# Fitting a nanobody to a bacteriocin immunity protein

A helical surface poses a chemical problem for a binder: its backbone hydrogen bonds are mostly satisfied already, so recognition depends largely on side chains. This site, on a bacteriocin immunity protein from Companilactobacillus, mixes tyrosine and isoleucine with polar and charged residues, and borders a loop bearing a glutamate. A binder has to cover the greasy parts without leaving buried polar groups unpaired.

Target sequence: MNEVISSVNTLLGEFNSTFSDSAIEMEIKKKISKAYISINKLESTKEKYNEIPHALIPLDDFLMQAAVSKKYHFSPEQDRIIKEYKHAYSKSHSGSLGAVLNAAALFHP

Starting nanobody (VHH): QVQLVESGGGLVQPGRSLRLSCAASGYDISSKSMAWYRQAPGKQRELVASIYQLGFIEYADSVKGRFTISRDNGKNTVYLQMNSLKPEDTAVYYCNVLGDKYWGQGTQVTVSS

In silico complex, binder last:
Amino acid sequence: MNEVISSVNTLLGEFNSTFSDSAIEMEIKKKISKAYISINKLESTKEKYNEIPHALIPLDDFLMQAAVSKKYHFSPEQDRIIKEYKHAYSKSHSGSLGAVLNAAALFHP
Amino acid sequence: QVQLVESGGGLVQPGRSLRLSCAASGYDISSKSMAWYRQAPGKQRELVASIYQLGFIEYADSVKGRFTISRDNGKNTVYLQMNSLKPEDTAVYYCNVLGDKYWGQGTQVTVSS
Repeated sequence: MNEVISSVNTLLGEFNSTFSDSAIEMEIKKKISKAYISINKLESTKEKYNEIPHALIPLDDFLMQAAVSKKYHFSPEQDRIIKEYKHAYSKSHSGSLGAVLNAAALFHP
Repeated sequence: QVQLVESGGGLVQPGRSLRLSCAASGYDISSKSMAWYRQAPGKQRELVASIYQLGFIEYADSVKGRFTISRDNGKNTVYLQMNSLKPEDTAVYYCNVLGDKYWGQGTQVTVSS
């Protein structure tokens, strides 16, 4: 549990640092911030771990819509980070969230 | 010994500003998420502002646009800049490591004409 939480936190921070100040990038950074805070405001490791799927869904929905609408083109580094945090979570939380995260990856081969 | 020392409180008139400081010793705040809380007499302690380890910041709705949290890792200190102070901001202000049980002693802020 701690390793997954640490990996997700590190990857969200790295992801955030790849964006600049355009309107769409500022909205992406806001979604990253909300996801990070939702996880890390909780007290226990178990609570944080269980929150990860709920925290990531709004972010991943926005990223998918931005990619599908071609409002933003993710860099190779951004695509790597997205794949890595999805892998870090989906390996430990198989099922419906894994399907959502995998669908988003199909937009960024 | 781990210690957090709040300072910068006082008696001020409405509309004025104060800057609170939270100096940490015994550990490095750069690896911690830090927060300011406040408690008015007869009320529950409430979160005012948080600055997370990776720099993400959250404010209570009641202070957004008036208060600013920041930190100086070189001085191992967290700050709360409080502008446009109102009587309802009157409280003891506490600094804490978010998710830790350690509490500073607090600093009194009183906003009164």

All structures and binding outcomes here come from computed predictions, not measurements. Residues are numbered sequentially along each chain, rather than by an antibody scheme.

At the start, the nanobody meets the target mainly through Y52, L54, F56 and E58 of its CDR2 loop. Each variant is made from the best design so far, called the current lead.

## 1. Y52H, L98P, G99P

Q: Binder Y52 rests against target Y36, I37 and N40, while in CDR3, L98 grazes target N40 and G99 grazes target E43. Is the Y52H, L98P, G99P variant a weaker or stronger partner?

A: Weaker, the prediction suggests, so the starting design stays. The variant cannot be placed reliably on the target. Histidine may cover the helix less well than tyrosine, or the adjacent prolines may distort CDR3.

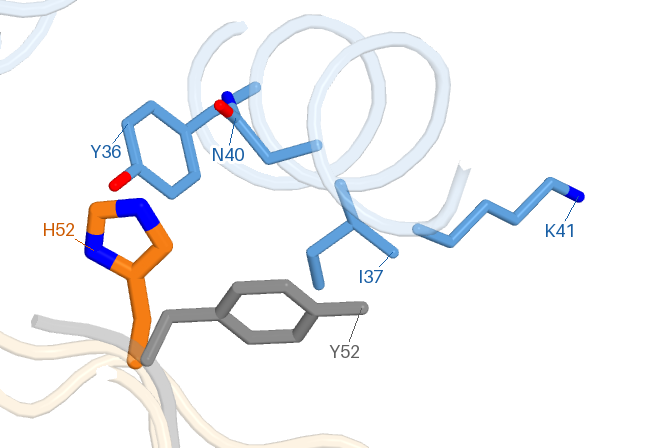
Y52H laid onto the earlier pose, with the old side chain gray, the new one orange, and target Y36, I37, N40 and K41 blue. Here and below, any dashes link polar atoms that lie close in one sampled model; the description keeps to bonds found in a majority of the models.

## 2. L54F, G99R

Q: Binder L54 lies against target Y36, and G99 only skims target E43. Do L54F and G99R render the nanobody less effective at binding?

A: No, it is predicted to be far more effective, and becomes the current lead. F54 reaches target N9, T10 and G13 as well as Y36. R99 hydrogen-bonds to the backbone of target K41 and leans on E43. Target G13, lacking a side chain, probably leaves room for a flat ring, while arginine offers reach that glycine cannot. Either substitution, or both, could explain the gain.

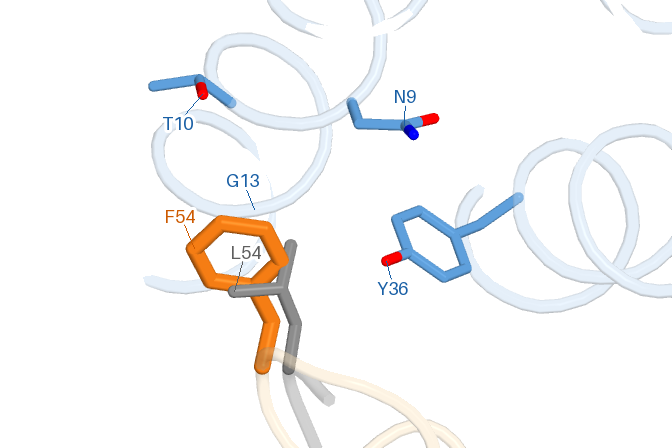
L54F beside target N9, T10, G13 and Y36.

## 3. Q53R, E58D, R99H

Q: Binder Q53 brushes target Y36, E58 meets target I37, and R99 engages the target's K41 backbone and E43. Is the combination Q53R, E58D, R99H neutral for binding?

A: No, the predicted benefit is large, and all three substitutions carry forward. R53 lightly touches target T10 and Y36, while D58 and H99 keep their predecessors' contacts. Shorter side chains might make those contacts with less loss of freedom, but the contacts themselves do not explain the gain.

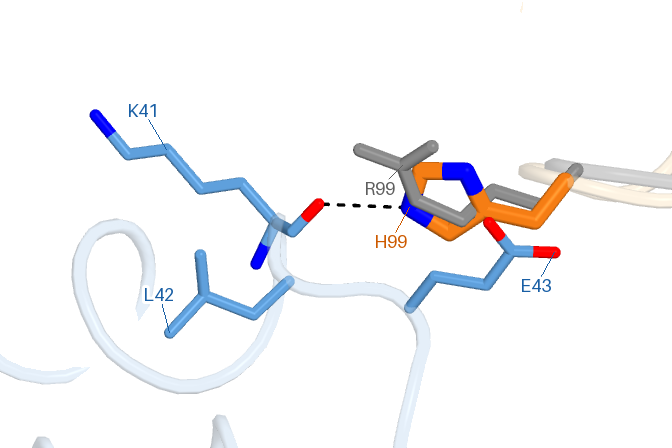
R99H beside target K41, L42 and E43.

## 4. R53E, I57T, K101D

Q: Binder R53 grazes target T10 and Y36, I57 grazes target I37, and K101 in CDR3 has no steady partner. Is the R53E, I57T, K101D variant likely to gain or lose affinity?

A: Likely neither; predicted affinity roughly holds, and the current lead stays. E53 and T57 still brush target Y36 and I37 respectively, though binder F56 slips off I37. The two charge reversals may be tolerated because both lie at the margin of this interface.

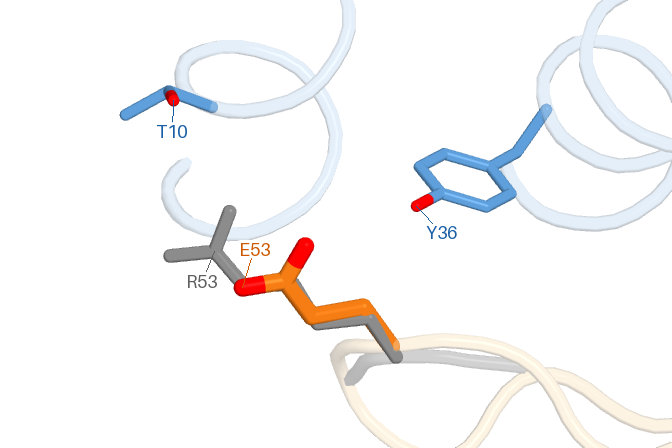
R53E near target T10 and Y36.

## 5. F54P, F56I, D58P

Q: Binder F54 covers target T10, G13 and Y36; F56 nestles among target N16, I32, S33, Y36 and I37; and D58 adjoins target I37. Is the F54P, F56I, D58P variant a weaker or stronger partner?

A: Far weaker, by prediction, and it is dropped. No dependable binding arrangement emerges. Losing both rings probably removes much of the packing surface, and the prolines may also bend CDR2 out of shape.

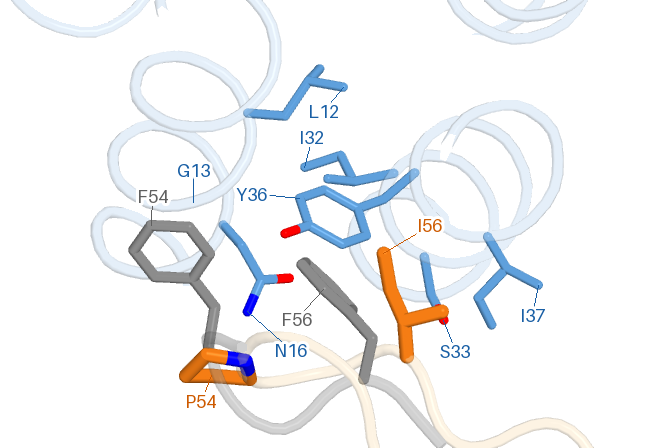
F56I and F54P overlaid on the earlier pose, near target G13, N16, I32, Y36 and I37.

## 6. F56Y, L98G

Q: Binder F56 sits between target N16 and the helix carrying I32, S33, Y36 and I37, while L98 skims target N40 and K41. Do F56Y and L98G make the binder less effective?

A: Yes, it is predicted to bind far less effectively, and neither is kept. Its position on the target becomes uncertain. Tyrosine adds only a hydroxyl, but that may be costly to bury in a snug site. Glycine could also loosen CDR3.

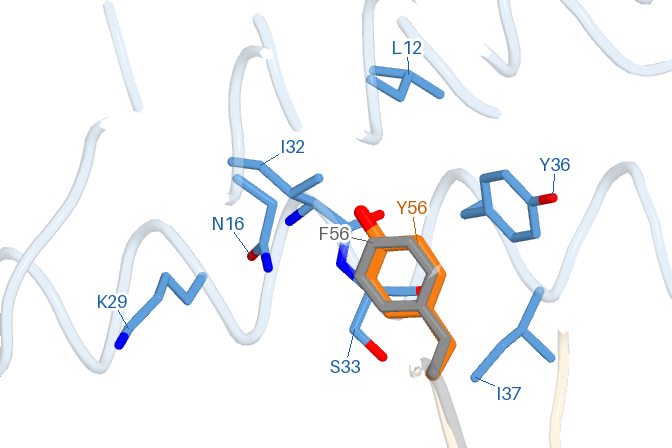
F56Y overlaid on the earlier pose, among target L12, N16, K29, I32, S33, Y36 and I37.

## 7. F54G, I57T, H99R

Q: Binder F54 spans target T10, G13 and Y36, I57 brushes target I37, and H99 engages target K41 and E43. Is the combination F54G, I57T, H99R neutral?

A: No, it is computed to be highly detrimental, so the current lead stands. G54 makes only a backbone hydrogen bond to target Y36, T57 grazes target S33 and I37, and R99 retains the histidine's contacts. Binder F56 trades target I37 for G13. The missing ring is a likely cause, though the return to arginine may contribute.

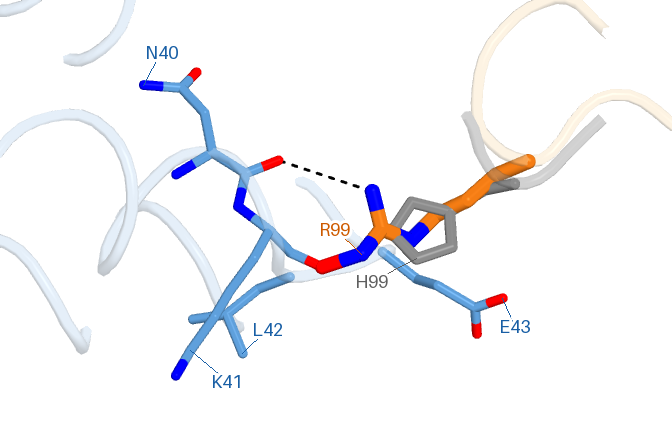
H99R beside target N40, K41, L42 and E43.

## 8. F56G, I57L, D58G

Q: Binder F56 fills the space around target I32, Y36 and I37; I57 touches that same I37 lightly and D58 more fully. Assess whether the F56G, I57L, D58G variant is likely to gain or lose affinity.

A: It is expected to lose a great deal, and is set aside. The modelled complex is too uncertain to give contacts. Two glycines would strip away packing surface and probably make CDR2 floppier.

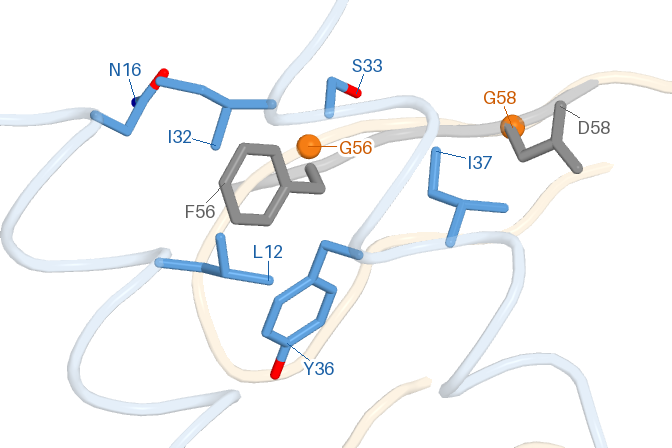
F56G and D58G overlaid on the earlier pose, near target N16, I32, S33, Y36 and I37.

## 9. R53H, F56W, I57L

Q: Binder F56 contacts target N16, I32, S33, Y36 and I37, whereas R53 and I57 only skim the surface. Is the R53H, F56W, I57L variant a weaker or stronger partner?

A: Much weaker, it appears from the prediction, and the current lead remains. No trustworthy placement is found. Since positions 53 and 57 tolerate other changes in variant 4, suspicion falls on tryptophan, which may be too bulky for the space phenylalanine fills.

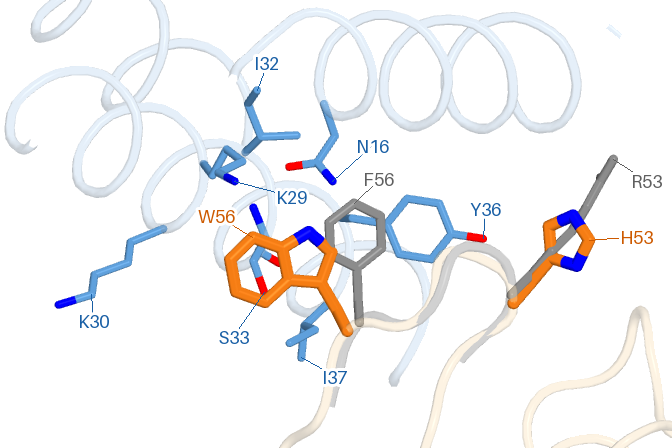
F56W and R53H overlaid on the earlier pose, near target N16, K29, I32, S33 and Y36.

## 10. F54Y, I57S, H99R

Q: Binder F54 lies over target T10, G13 and Y36, I57 grazes target I37, and H99 meets target K41 and E43. Do F54Y, I57S and H99R render the binder less effective?

A: Yes, predicted binding is weaker, and none carries forward. Y54 keeps target G13 and Y36 but loses T10, and S57 brushes target S33 and I37. R99 holds the hydrogen bond to target K41 without resting on E43. Thinner packing at both ends of the site may account for the decline.

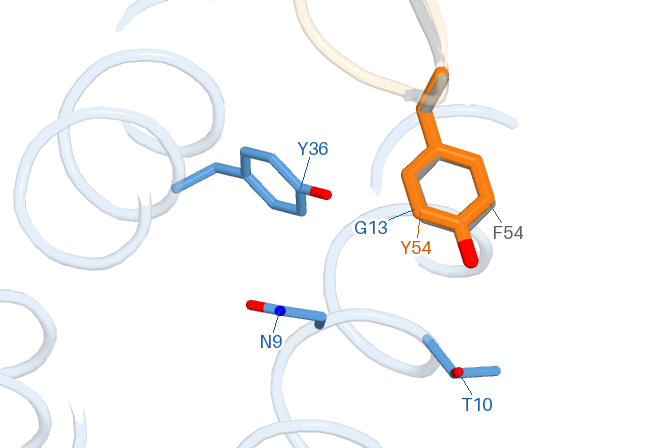
F54Y beside target N9, T10, G13 and Y36.

## 11. Y52H, F56V, L98Y

Q: Binder Y52 lies along target Y36, I37, N40 and K41, F56 occupies the neighbouring patch around target I32, and L98 skims target N40 and K41. Is the combination Y52H, F56V, L98Y neutral for binding?

A: No, it is predicted to be very harmful, and is discarded. The nanobody has no well-defined position on the target. Shrinking two residues that share target Y36 and I37 plausibly undermines the centre of the interface; the effect of L98Y cannot be separated out.

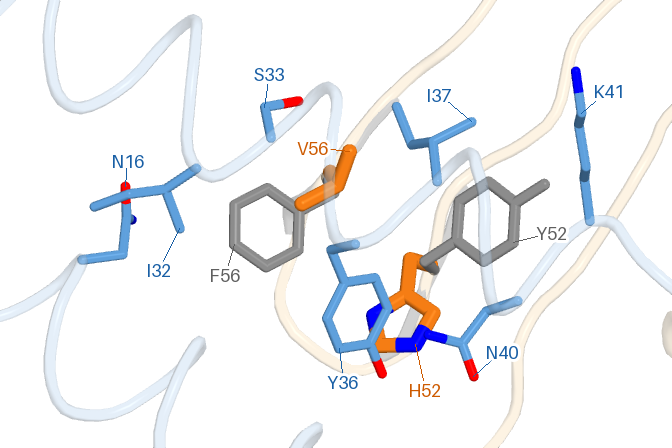
Y52H and F56V overlaid on the earlier pose, near target I32, Y36, I37, N40 and K41.

## 12. R53I, F56V, D58E

Q: Binder R53 brushes target T10 and Y36, F56 stretches from target N16 to I37, and D58 also rests on that isoleucine. Is the R53I, F56V, D58E variant likely to gain or lose affinity?

A: It is predicted to lose heavily, leaving the current lead in place. Its contacts cannot be assigned with confidence. Valine is probably too short to replace the ring, although this variant also removes two substitutions gained in variant 3.

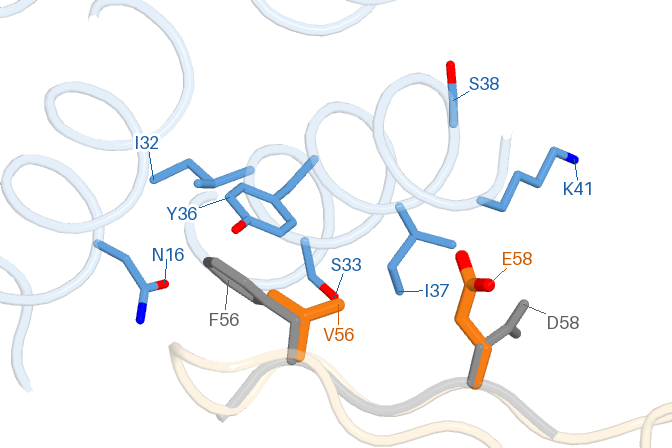
F56V and D58E overlaid on the earlier pose, near target N16, I32, Y36, I37 and K41.

## 13. M34I, G55D, I57T

Q: Binder M34 in CDR1 and G55 in CDR2 make no lasting contact with the target, and I57 just reaches target I37. Is the M34I, G55D, I57T variant a weaker or stronger partner?

A: Stronger, according to the prediction, and it becomes the current lead. Binder I34 and D55 still lack steady contacts, and T57 only grazes target I37, so their contacts offer no explanation. An indirect effect on loop shape is possible.

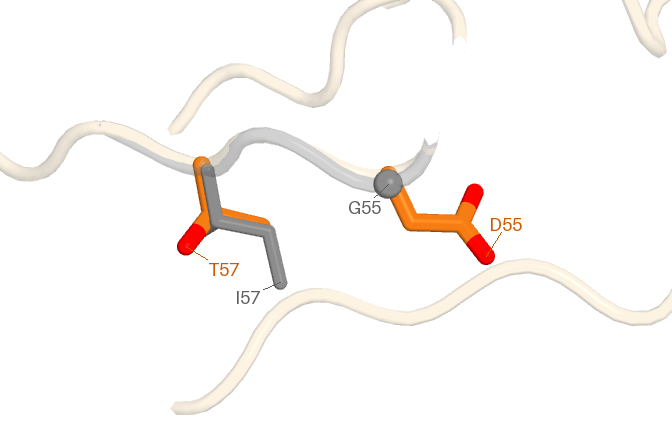
I57T and G55D, with no target residue close enough to be drawn.

## 14. Y52L, R53D

Q: Binder Y52 presses against target Y36, I37, N40 and K41, and R53 lightly touches target T10 and Y36. Do Y52L and R53D make the binder less effective?

A: Yes, modelled binding is far weaker, and both are dropped. L52 keeps target Y36, I37 and N40 but misses K41, while D53 settles against target Y36. Leucine may lack the reach and flat face this stretch of helix favors. An acid at position 53 is tolerated in variant 4, but here it could repel the binder's newly acquired D55.

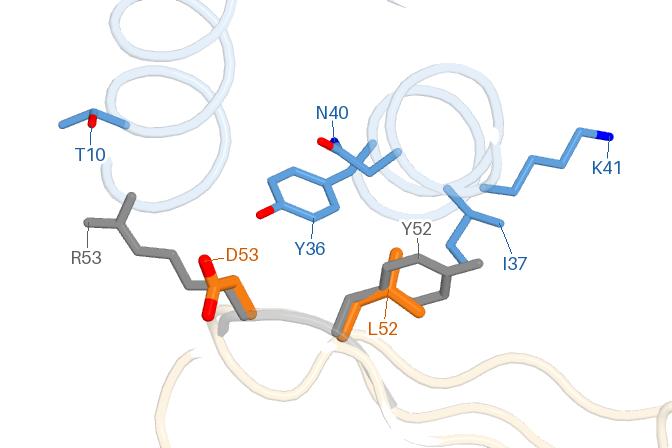
Y52L and R53D beside target T10, Y36, I37, N40 and K41.

## 15. F54H, F56Y, H99Y

Q: Binder F54 and F56 both meet target Y36 and its surroundings, while H99 hydrogen-bonds to the target's K41 backbone and leans on E43. Is the combination F54H, F56Y, H99Y neutral?

A: No, the computed penalty is large, and the current lead holds. No credible bound arrangement is found. All three positions remain aromatic, so a ring alone seems insufficient. Added polarity at 54 and 56, or extra bulk at 99, may spoil the fit.

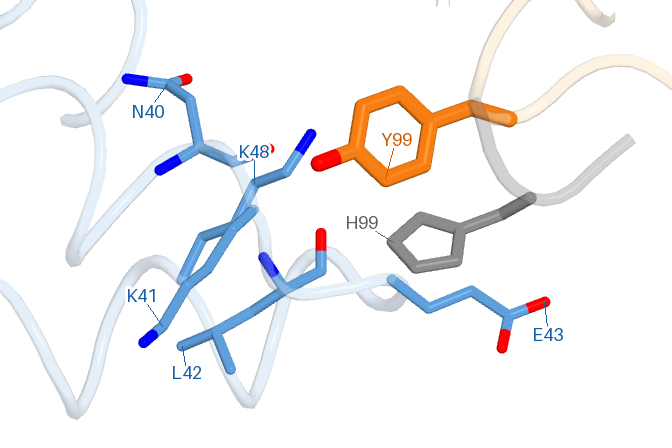
H99Y overlaid on the earlier pose, near target N40, K41, L42, E43 and K48.

## 16. Y52I, F54H, T57Y

Q: Binder Y52 covers target Y36, I37, N40 and K41, F54 covers target T10, G13 and Y36, and T57 skims target I37. Assess whether the Y52I, F54H, T57Y variant is likely to gain or lose affinity.

A: A steep loss is predicted, and it is not kept. How it would sit on the target is unclear. Branched isoleucine and polar histidine probably replace the broad rings poorly, and a new ring at 57 apparently fails to compensate.

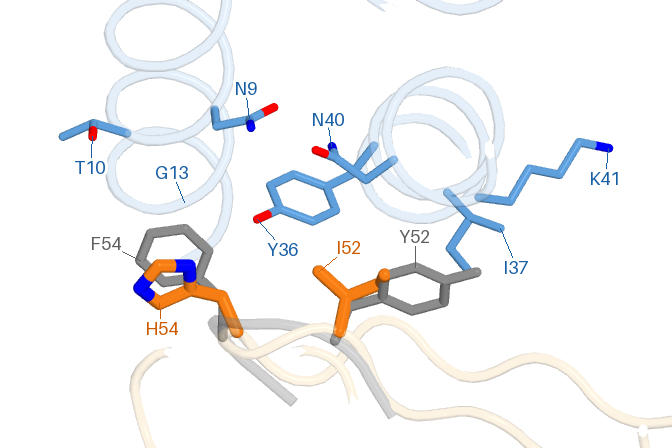
Y52I and F54H overlaid on the earlier pose, near target T10, G13, Y36, I37 and N40.

## 17. F54P, F56L, T57I

Q: Binder F54 rests on target T10, G13 and Y36, F56 on target N16, I32, S33, Y36 and I37, and T57 faintly on target I37. Is the F54P, F56L, T57I variant a weaker or stronger partner?

A: Far weaker, as modelled, and the current lead is unchanged. The prediction settles on no reliable complex. Leucine preserves greasiness but not flatness, and proline constrains the backbone, so shape probably matters alongside hydrophobicity.

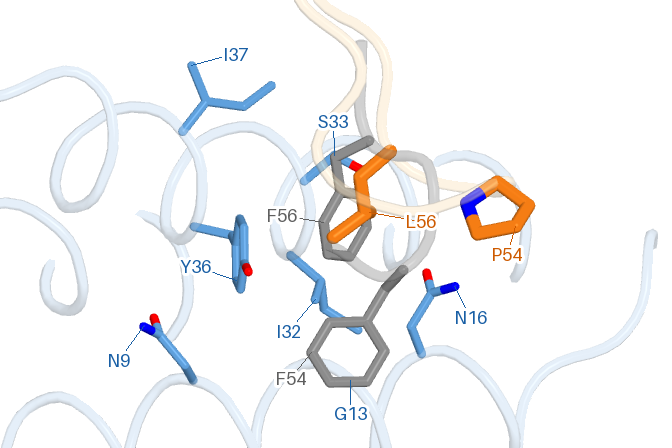
F56L and F54P near target N9, G13, N16, I32, S33, Y36 and I37.

## 18. F56V, T57W, H99Y

Q: Binder F56 tucks in beside target I32, Y36 and I37, T57 brushes target I37, and H99 engages target K41 and E43. Do F56V, T57W and H99Y render the binder less effective?

A: Yes, it is expected to bind much less effectively, and none is adopted. Its placement is too doubtful to interpret. Valine may leave a gap that the neighbouring tryptophan cannot fill, and tyrosine may not reproduce histidine's hydrogen bond.

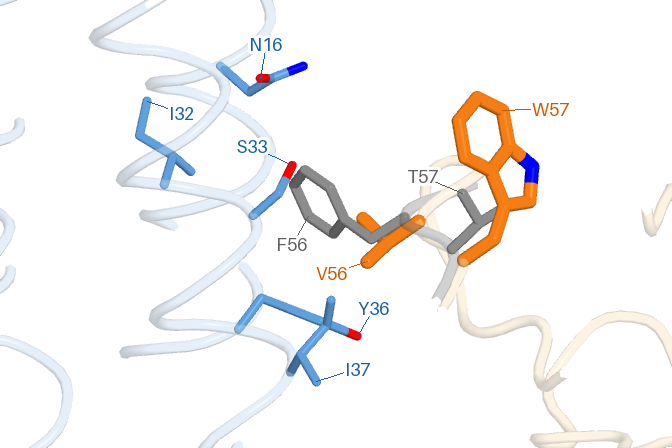
F56V and T57W overlaid on the earlier pose, near target N16, I32, S33, Y36 and I37.

## What this target wants from a binder

The best design overall is variant 13, which is predicted to bind far better than the start, with a confidently modelled interface. It carries M34I, Q53R, L54F, G55D, I57T, E58D and G99H.

Final sequence: QVQLVESGGGLVQPGRSLRLSCAASGYDISSKSIAWYRQAPGKQRELVASIYRFDFTDYADSVKGRFTISRDNGKNTVYLQMNSLKPEDTAVYYCNVLHDKYWGQGTQVTVSS

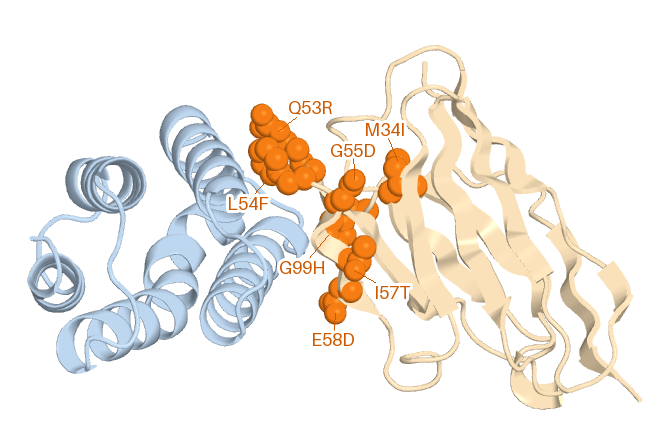
The whole final complex, with the target pale blue, the binder pale orange, and side chains that differ from the start as orange spheres.

The predictions favor three CDR2 aromatics gathered around target Y36. Binder position 52 suits tyrosine, which extends along target I37, N40 and K41. Position 54 suits phenylalanine, lying over target T10 and G13. Position 56 also suits phenylalanine, set among target N16, I32, S33 and I37, and looks especially demanding: every variant that replaces it loses a reliable pose, even with tyrosine or tryptophan.

Around this core, the favored design has D58 against target I37 and H99 hydrogen-bonding to the target's K41 backbone while resting on E43. Binder K101 forms a salt bridge with target E43 in the final model, though an earlier lead lacking that contact tolerates K101D. Positions 53 and 57 appear more permissive.

Because substitutions always come in groups, these preferences are inferences. Taken together, the predictions favor keeping the three rings and the hydrogen bond to the target's backbone, and avoiding prolines, glycines, aliphatic replacements and larger or more polar rings at positions 52, 54 and 56.